Scientist: The target is dimethyladenosine transferase from Micrococcales, possibly just one domain of it: MTSPTPAPAGPTCVARQIVVDAAPTEVFALLANPHRHHEVDGSGTVKQDVIGPRRLAEGDRFRVSMRMLGIPYAITSTVTRLEDDRAIEWRHPGGHRWRWEFEPTGDGRTRVTETFDHTDSPSWLMRLIKAPERNAEGIEKSLARLQRLFADR

The starting design is an 82-residue minibinder: DEVKALFKKILKIILKGLQEDDPDEAEKEIEALVQKETGMSFEEFVEKAASDSEQLDAYDVFINAVVLMMGDHHSHSAFFNQ

Predicted starting complex, target first:
């Protein structure tokens, strides 16, 4: 098991990468089905209700219902890029995008990169929560869980 | 308490702004609300809450809620607050 490491990123992006013990088609299939995203969560304790396709295509939307401080809310994301077995990206209502990229390593494994792209996000909100720093932590946790998921199968 | 209640109102405005794809209008609404209720700018209110030991818990809950709302939904593991 290895830890996530920095990946090349633009000035308004934060990216990390990890090697996962699965072929690109297997890892992509998980991320392309938002109903499976809870598997990367690893805990199984957060209830998420998902409405959307079980295989995303560019332009598709999916909605995740959640609860925070006793307040029910939902986030609807729009798929802005999808390249079979190579990449998937969706836009959060806050303007930022989550991008997943899958590169074969040549030995049957996949280099997975998750990017937080805040180019189009409101600056006041990014400042309020120090979003680049905090999302770097979240990305690292997600990548580590993804690696563990495929290692433990 | 009043600080917790104000942060909860602010959180609802942020959520509305995100859902309506108008976070700049949400900022204006928050500034008006915080100025009316505290006499401070939003930035001043947040900075004061972050540095005051009695308000720090309310500040932390608020910030964590915004972080979760803005984060990737599958990275929100066992922590998620109801």
């Amino acid at each position: 098991m290895t830890s996530p490491t920095p990946a090349p990123a633009g000035p308004t992006c934060v990216a990390r990468q990890i090697v996962v013990d699965a072929a690109p088609t297997e890892v992509f299939a998980l991320l392309a089905n938002p109903h499976r995203h809870h598997e990367v969560d690893g805990s199984g304790t957060v209830k998420q209700d998902v409405i959307g396709p079980r295989r995303l295509a560019e332009g598709d939307r999916f909605r995740v219902s959640m609860r925070m401080l006793g307040i029910p809310y939902a986030i609807t994301s729009t798929v802005t890029r999808l390249e079979d077995d190579r990449a998937i990206e969706w836009r959060h209502p806050g303007g930022h995008r989550w991008r997943w990229e899958f590169e074969p390593t040549g030995d049957g494994r996949t280099r997975v990169t998750e990017t937080f792209d805040h180019t189009d996000s409101p600056s006041w909100l990014m400042r309020l929560i120090k979003a680049p720093e905090r999302n770097a932590e979240g990305i690292e946790k997600s990548l580590a869980r993804l690696q563990r998921l495929f290692a433990d199968r | 308490d009043e600080v917790k209640a104000l942060f909860k109102k602010i959180l609802k405005i942020i959520l509305k702004g995100l859902q309506e794809d108008d976070p700049d209008e949400a900022e204006k609404e928050i500034e008006a609300l915080v100025q009316k209720e505290t006499g401070m700018s939003f930035e001043e209110f947040v900075e004061k809450a972050a540095s005051d030991s009695e308000q720090l818990d309310a500040y932390d809950v608020f910030i964590n809620a915004v972080v979760l709302m803005m984060g990737d939904h599958h990275s929100h593991s066992a922590f998620f607050n109801q």

Where do they meet?

Colleague: The binder's helices lie against a largely hydrophobic target surface that includes Met68, Tyr73, Trp124, Leu128 and Ile129. Its C-terminal loop reaches toward the target's His37, Trp90, Trp98 and Trp100. All structures and changes in binding here are computed, not measured.

Scientist: Binder Phe80, in that loop, rests against target Arg67 and Met68. If the binder carried phenylalanine 80 to leucine, would its binding get stronger?

Colleague: No, predicted binding would stay about the same. The leucine only grazes target Val46, which suggests that the ring's contacts contribute little. The starting design remains our baseline.

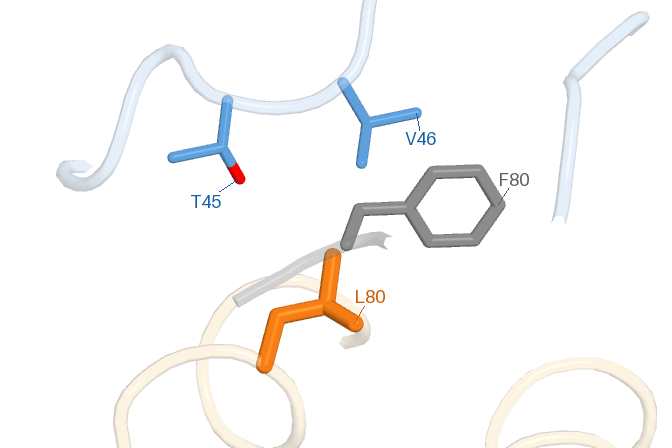
Phenylalanine 80 to leucine near target Thr45 and Val46, with the old binder laid onto the new pose, the old side chain gray, the new one orange and target residues blue. The close-ups each come from a single predicted structure, whose polar contacts are dashed; the description keeps to bonds found in a majority of the models.

Scientist: Binder Phe62, in helix 4, touches target Leu128. Tell me whether phenylalanine 62 to valine leaves binding better or worse than the baseline.

Colleague: Far worse, by prediction. No reliable bound arrangement emerges, so the new contacts are unknown. Valine is probably too short to fill the ring's space, and it is less suited to a helix.

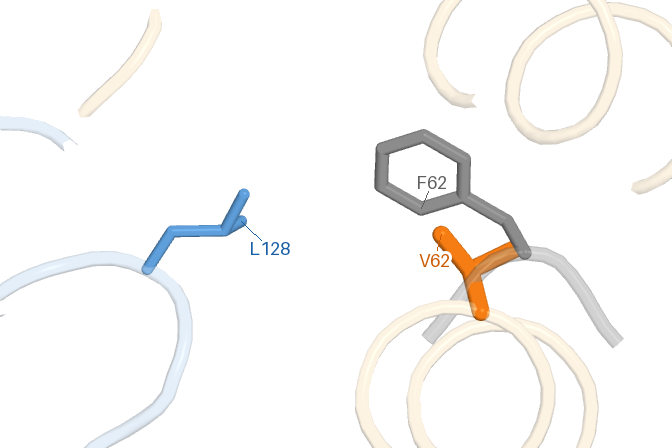
Phenylalanine 62 to valine, with target Leu128.

Scientist: Binder Met70, also in helix 4, lies against target His96, Leu125 and Ile129, and its backbone hydrogen-bonds to His96. Describe how the methionine 70 to proline design binds compared with the baseline.

Colleague: It is predicted to bind far more weakly and cannot be placed with confidence. Proline removes a long hydrophobic side chain, lacks the amide hydrogen and constrains the backbone. Any of these could be responsible.

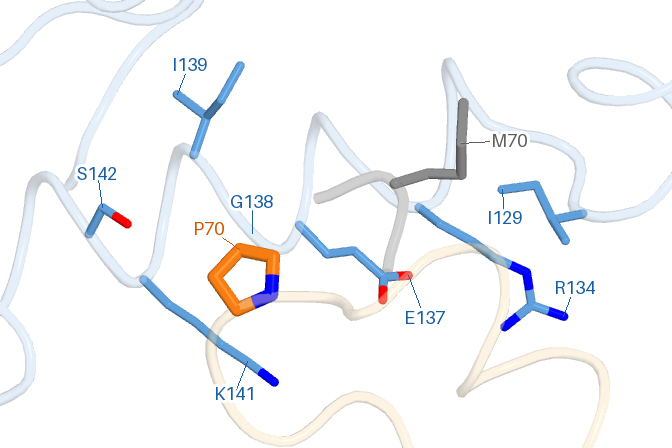
Methionine 70 to proline, laid onto the earlier pose, near target residues including Ile129, Arg134 and Ile139.

Scientist: In helix 3, binder Phe42 contacts target Trp124 and Leu128. Would phenylalanine 42 to leucine strengthen binding?

Colleague: No, it is expected to weaken instead. Leucine keeps target Trp124 but loses Leu128, and a new hydrogen bond from binder Asn64 to target Arg134 doesn't compensate. The phenyl ring seems sized to span both hydrophobic partners.

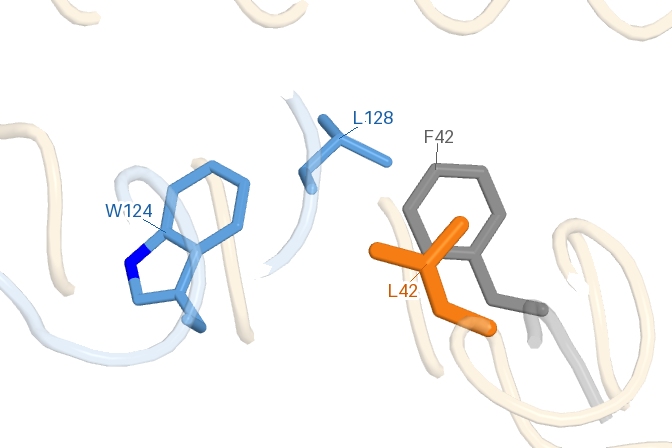
Phenylalanine 42 to leucine, with target Trp124 and Leu128.

Scientist: The binder's loop residue His73 touches target His37, Phe62, Val64 and Trp90. It hydrogen-bonds to that histidine and, through its backbone, to target Gln48. Is binding better or worse with histidine 73 to valine?

Colleague: Neither; modelled binding looks about equal. Valine retains only the packing against target His37, while binder His74 picks up target Ser142. The loop may adjust enough to absorb the loss. The baseline stays.

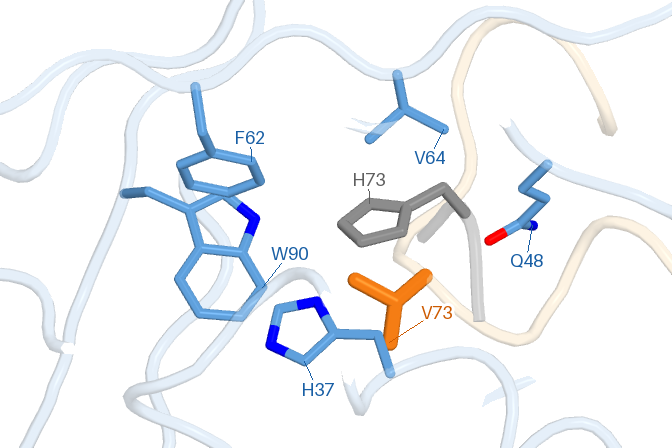
Histidine 73 to valine, with target His37, Gln48, Phe62, Val64 and Trp90.

Scientist: Binder Glu27, in helix 2, sits against target Trp124. How does the glutamate 27 to tyrosine design compare with the baseline?

Colleague: It is predicted to bind more tightly and becomes the baseline. Tyrosine still meets target Trp124, and its ring plausibly suits that aromatic surface better than a charged side chain. Elsewhere, binder Glu43 gains a salt bridge with target Arg127, and the backbone of binder Gly71 hydrogen-bonds to target Trp98.

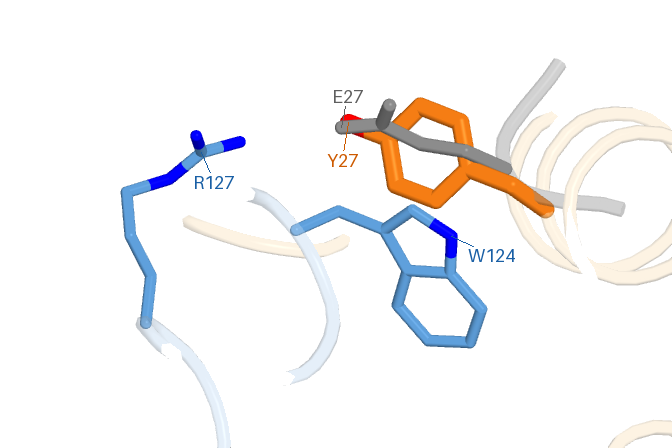
Glutamate 27 to tyrosine, with target Trp124 and Arg127.

Scientist: Back to binder Phe42, against target Trp124 and Leu128. With phenylalanine 42 to tryptophan, would binding get stronger?

Colleague: No, predicted binding would weaken sharply, with no dependable pose to inspect. The larger ring may crowd the interface or the binder's own core. Since leucine also falls short, this position appears to need a close fit.

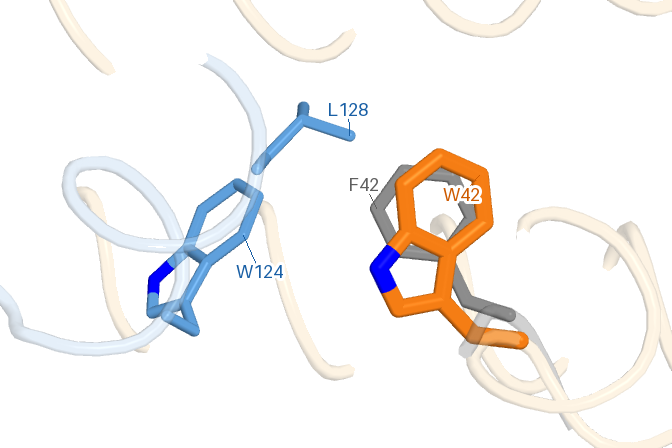
Phenylalanine 42 to tryptophan, with target Trp124 and Leu128.

Scientist: Binder Tyr27 now leans on target Trp124. Tell me whether tyrosine 27 to tryptophan makes binding better or worse.

Colleague: Worse, in the prediction. Contact with target Trp124 persists, but binder Asp21 loses its salt bridge with target Arg91, and binder Gly71 its hydrogen bond to target Trp98. Perhaps the extra bulk shifts the binder where tyrosine fits comfortably.

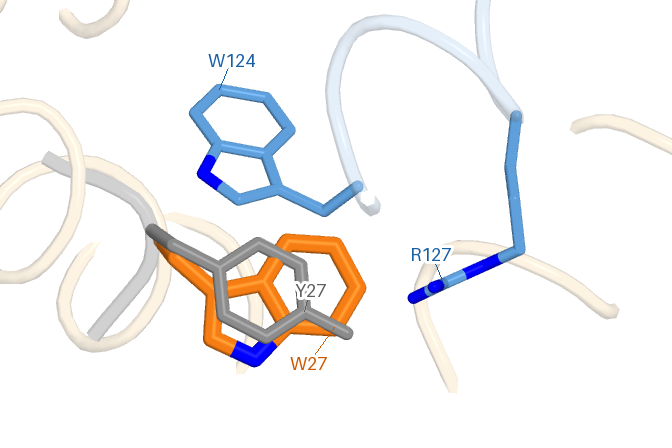
Tyrosine 27 to tryptophan, with target Trp124 and Arg127.

Scientist: Binder Asp72, in the loop, touches target Trp98, hydrogen-bonds to target Ser142 and sits near the like charge of target Glu114. Describe how the aspartate 72 to histidine design binds.

Colleague: It is computed to bind much as the baseline does, and isn't kept. Histidine stays on target Trp98, but binder Gly71 loses its bond there, and binder His74 leaves target His37 and Val40. Relief from repulsion may be offset by lost contacts.

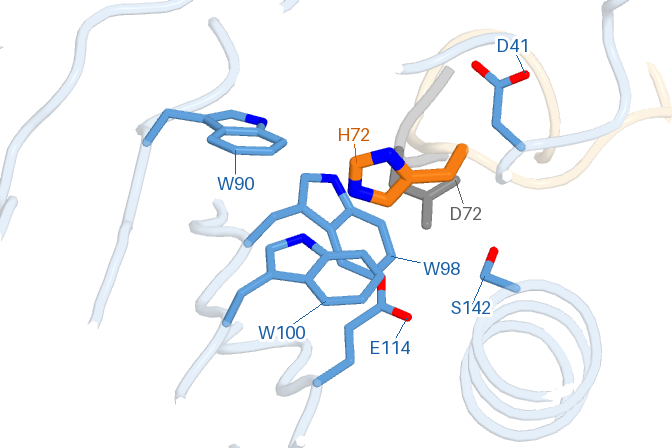
Aspartate 72 to histidine, with target residues including Trp98, Glu114 and Ser142.

Scientist: Binder Ala65, in helix 4, touches target Met68. Would alanine 65 to tryptophan make binding stronger?

Colleague: No, it is predicted to weaken. Tryptophan reaches both Met68 and Leu69 on the target, but binder Leu68 loses its contact with that methionine. The big ring probably gains its place at a neighbour's expense.

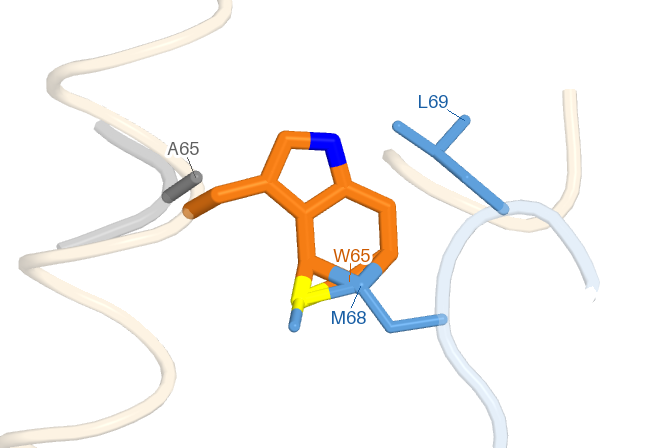
Alanine 65 to tryptophan, with target Met68 and Leu69.

Scientist: In this baseline, binder Phe80 rests on target Met68. Does phenylalanine 80 to serine leave binding better or worse?

Colleague: Neither; predicted binding is about equal, so phenylalanine stays. Serine lies against target Val46 instead. With both leucine and a small polar residue tolerated, this side chain seems to matter little.

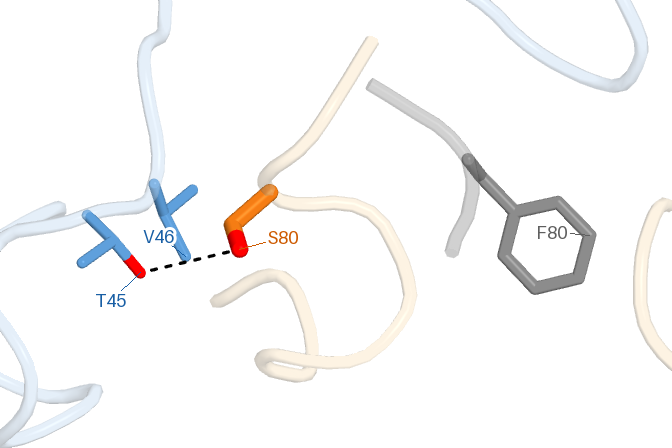
Phenylalanine 80 to serine near target Thr45 and Val46, with the old binder laid onto the new pose.

Scientist: Binder Val66, in helix 4, meets target Leu128 and Ile129. How does the valine 66 to leucine design compare?

Colleague: It is expected to bind more weakly than the baseline. Leucine keeps both partners and binder Val61 gains target Leu69, but binder Gly71 loses its hydrogen bond to target Trp98. The longer side chain may nudge the helix out of position, though the contacts don't settle that.

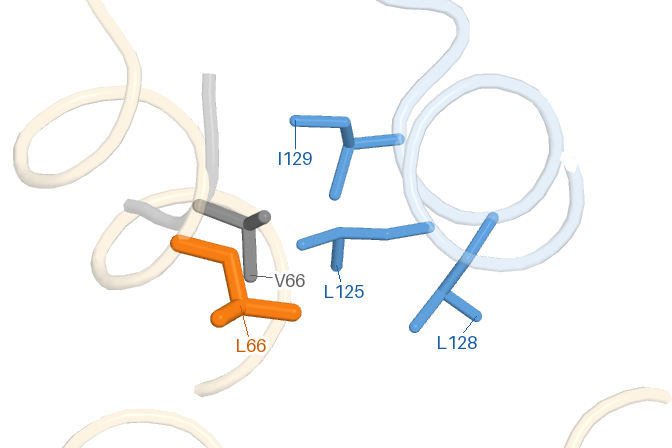
Valine 66 to leucine, with target Leu125, Leu128 and Ile129.

Scientist: Binder Asp72 still sits by target Trp98, Glu114 and Ser142. If the binder carried aspartate 72 to phenylalanine, would binding strengthen?

Colleague: Yes, predicted binding would get stronger, and this mutation joins Tyr27 in the baseline. The ring settles among target His37, Val40, Trp90, Trp98 and Trp100, a largely nonpolar cluster that plausibly prefers a hydrophobic group to a carboxylate. Other contacts shift too: binder Lys8 gains target Ile71, for example, while binder Gly71 loses its bond to target Trp98.

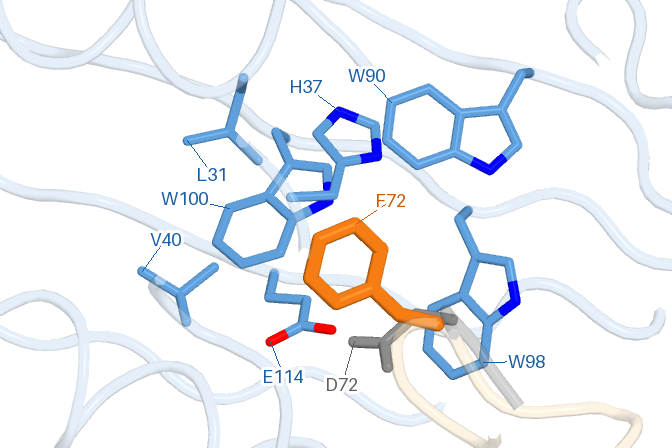
Aspartate 72 to phenylalanine, with target residues including His37, Val40, Trp90, Trp98 and Trp100.

Scientist: Binder Met69, in helix 4, touches target Tyr73, and its backbone hydrogen-bonds to target His92. Tell me whether methionine 69 to serine is better or worse for binding.

Colleague: Better, by prediction, so it is carried forward. Serine keeps the backbone bond and gives up target Tyr73. Binder Lys8 and Asp21 gain hydrogen bonds to the backbones of target Leu69 and Gly94, respectively, though binder Ala65 and Val66 lose some packing. A smaller residue may let the binder seat itself more favorably.

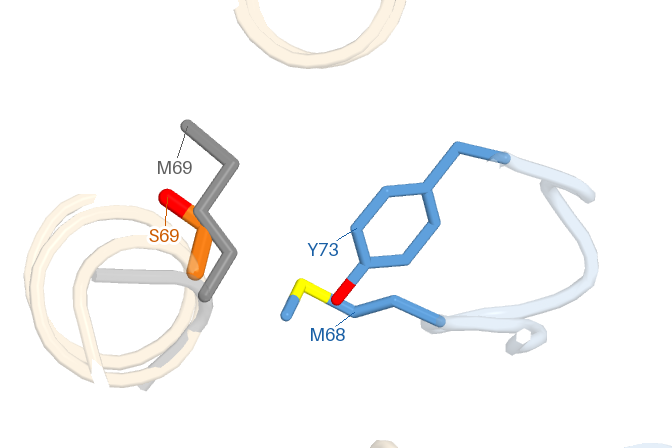
Methionine 69 to serine, with target Met68 and Tyr73.

Scientist: Binder Phe72 now contacts target His37, Val40, Asp41, Trp90 and Trp100. Describe how the phenylalanine 72 to leucine design binds.

Colleague: Its modelled binding roughly matches the baseline, which stands. Leucine merely brushes target Asp41 and Trp98, while distant contacts rearrange, including a new hydrogen bond from binder Asp24 to target Trp124. Ring packing alone therefore can't explain the earlier gain. Given histidine's result, hydrophobic character may be what counts.

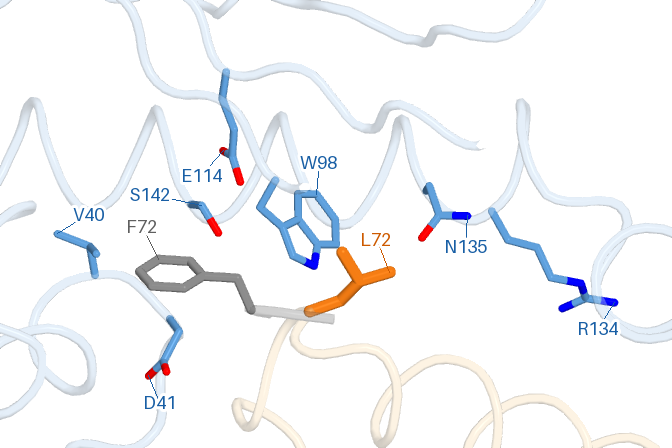
Phenylalanine 72 to leucine, with target residues including Val40, Asp41 and Trp98.

Scientist: The binder's loop residue Phe79 lies against target Leu69, and their backbones share a hydrogen bond. Would phenylalanine 79 to alanine strengthen binding?

Colleague: No, predicted binding would stay about the same, and the mutation isn't kept. Alanine makes no lasting contact with the target. Gains elsewhere, such as binder Leu18 against target His92, may balance the losses.

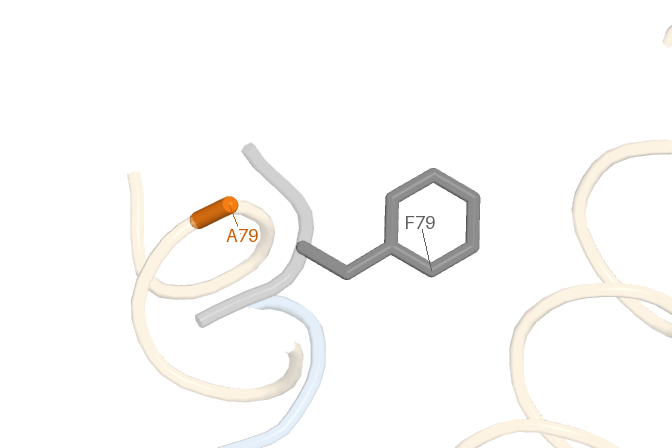
Phenylalanine 79 to alanine, with the old binder laid onto the new pose and no target residue close enough to draw.

Scientist: Which design comes out best overall?

Colleague: The one combining glutamate 27 to tyrosine, methionine 69 to serine and aspartate 72 to phenylalanine. It is predicted to bind far better than the start, with a confidently modelled interface. Its sequence is: DEVKALFKKILKIILKGLQEDDPDEAYKEIEALVQKETGMSFEEFVEKAASDSEQLDAYDVFINAVVLSMGFHHSHSAFFNQ

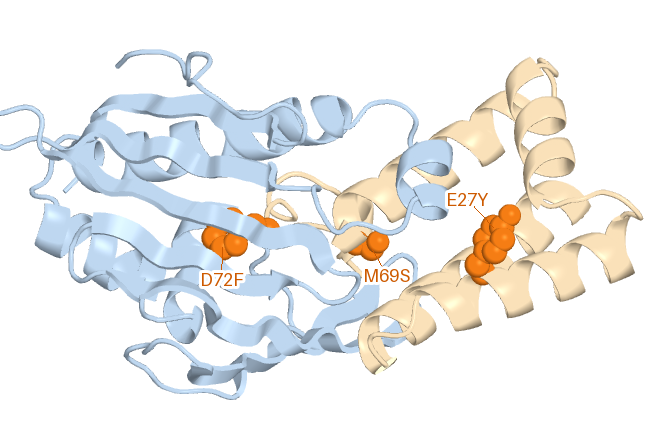
The whole final complex, with the target pale blue, the binder pale orange and the side chains that differ from the start as orange spheres.

Scientist: So what does this target want from a binder?

Colleague: The predictions favor closely fitted hydrophobic side chains around target Trp124, Leu128 and Ile129. On the binder, that means tyrosine at 27, phenylalanine at 42 and 62, valine at 66 and methionine at 70, whose backbone also hydrogen-bonds to target His96 and Trp98. They also favor a small serine at binder position 69 and a hydrophobic residue at 72, either phenylalanine or leucine. The binder's first helix and its Asp21 salt bridge add contacts, though no mutation tests them directly.

Binder positions 73, 79 and 80 tolerate the substitutions tried, despite their contacts. Within the binder's helices, the predictions argue against shrinking 42 or 62, putting proline at 70, lengthening 66 to leucine, or placing tryptophan at 27, 42 or 65. There, matching the available space appears to matter more than adding hydrophobic bulk.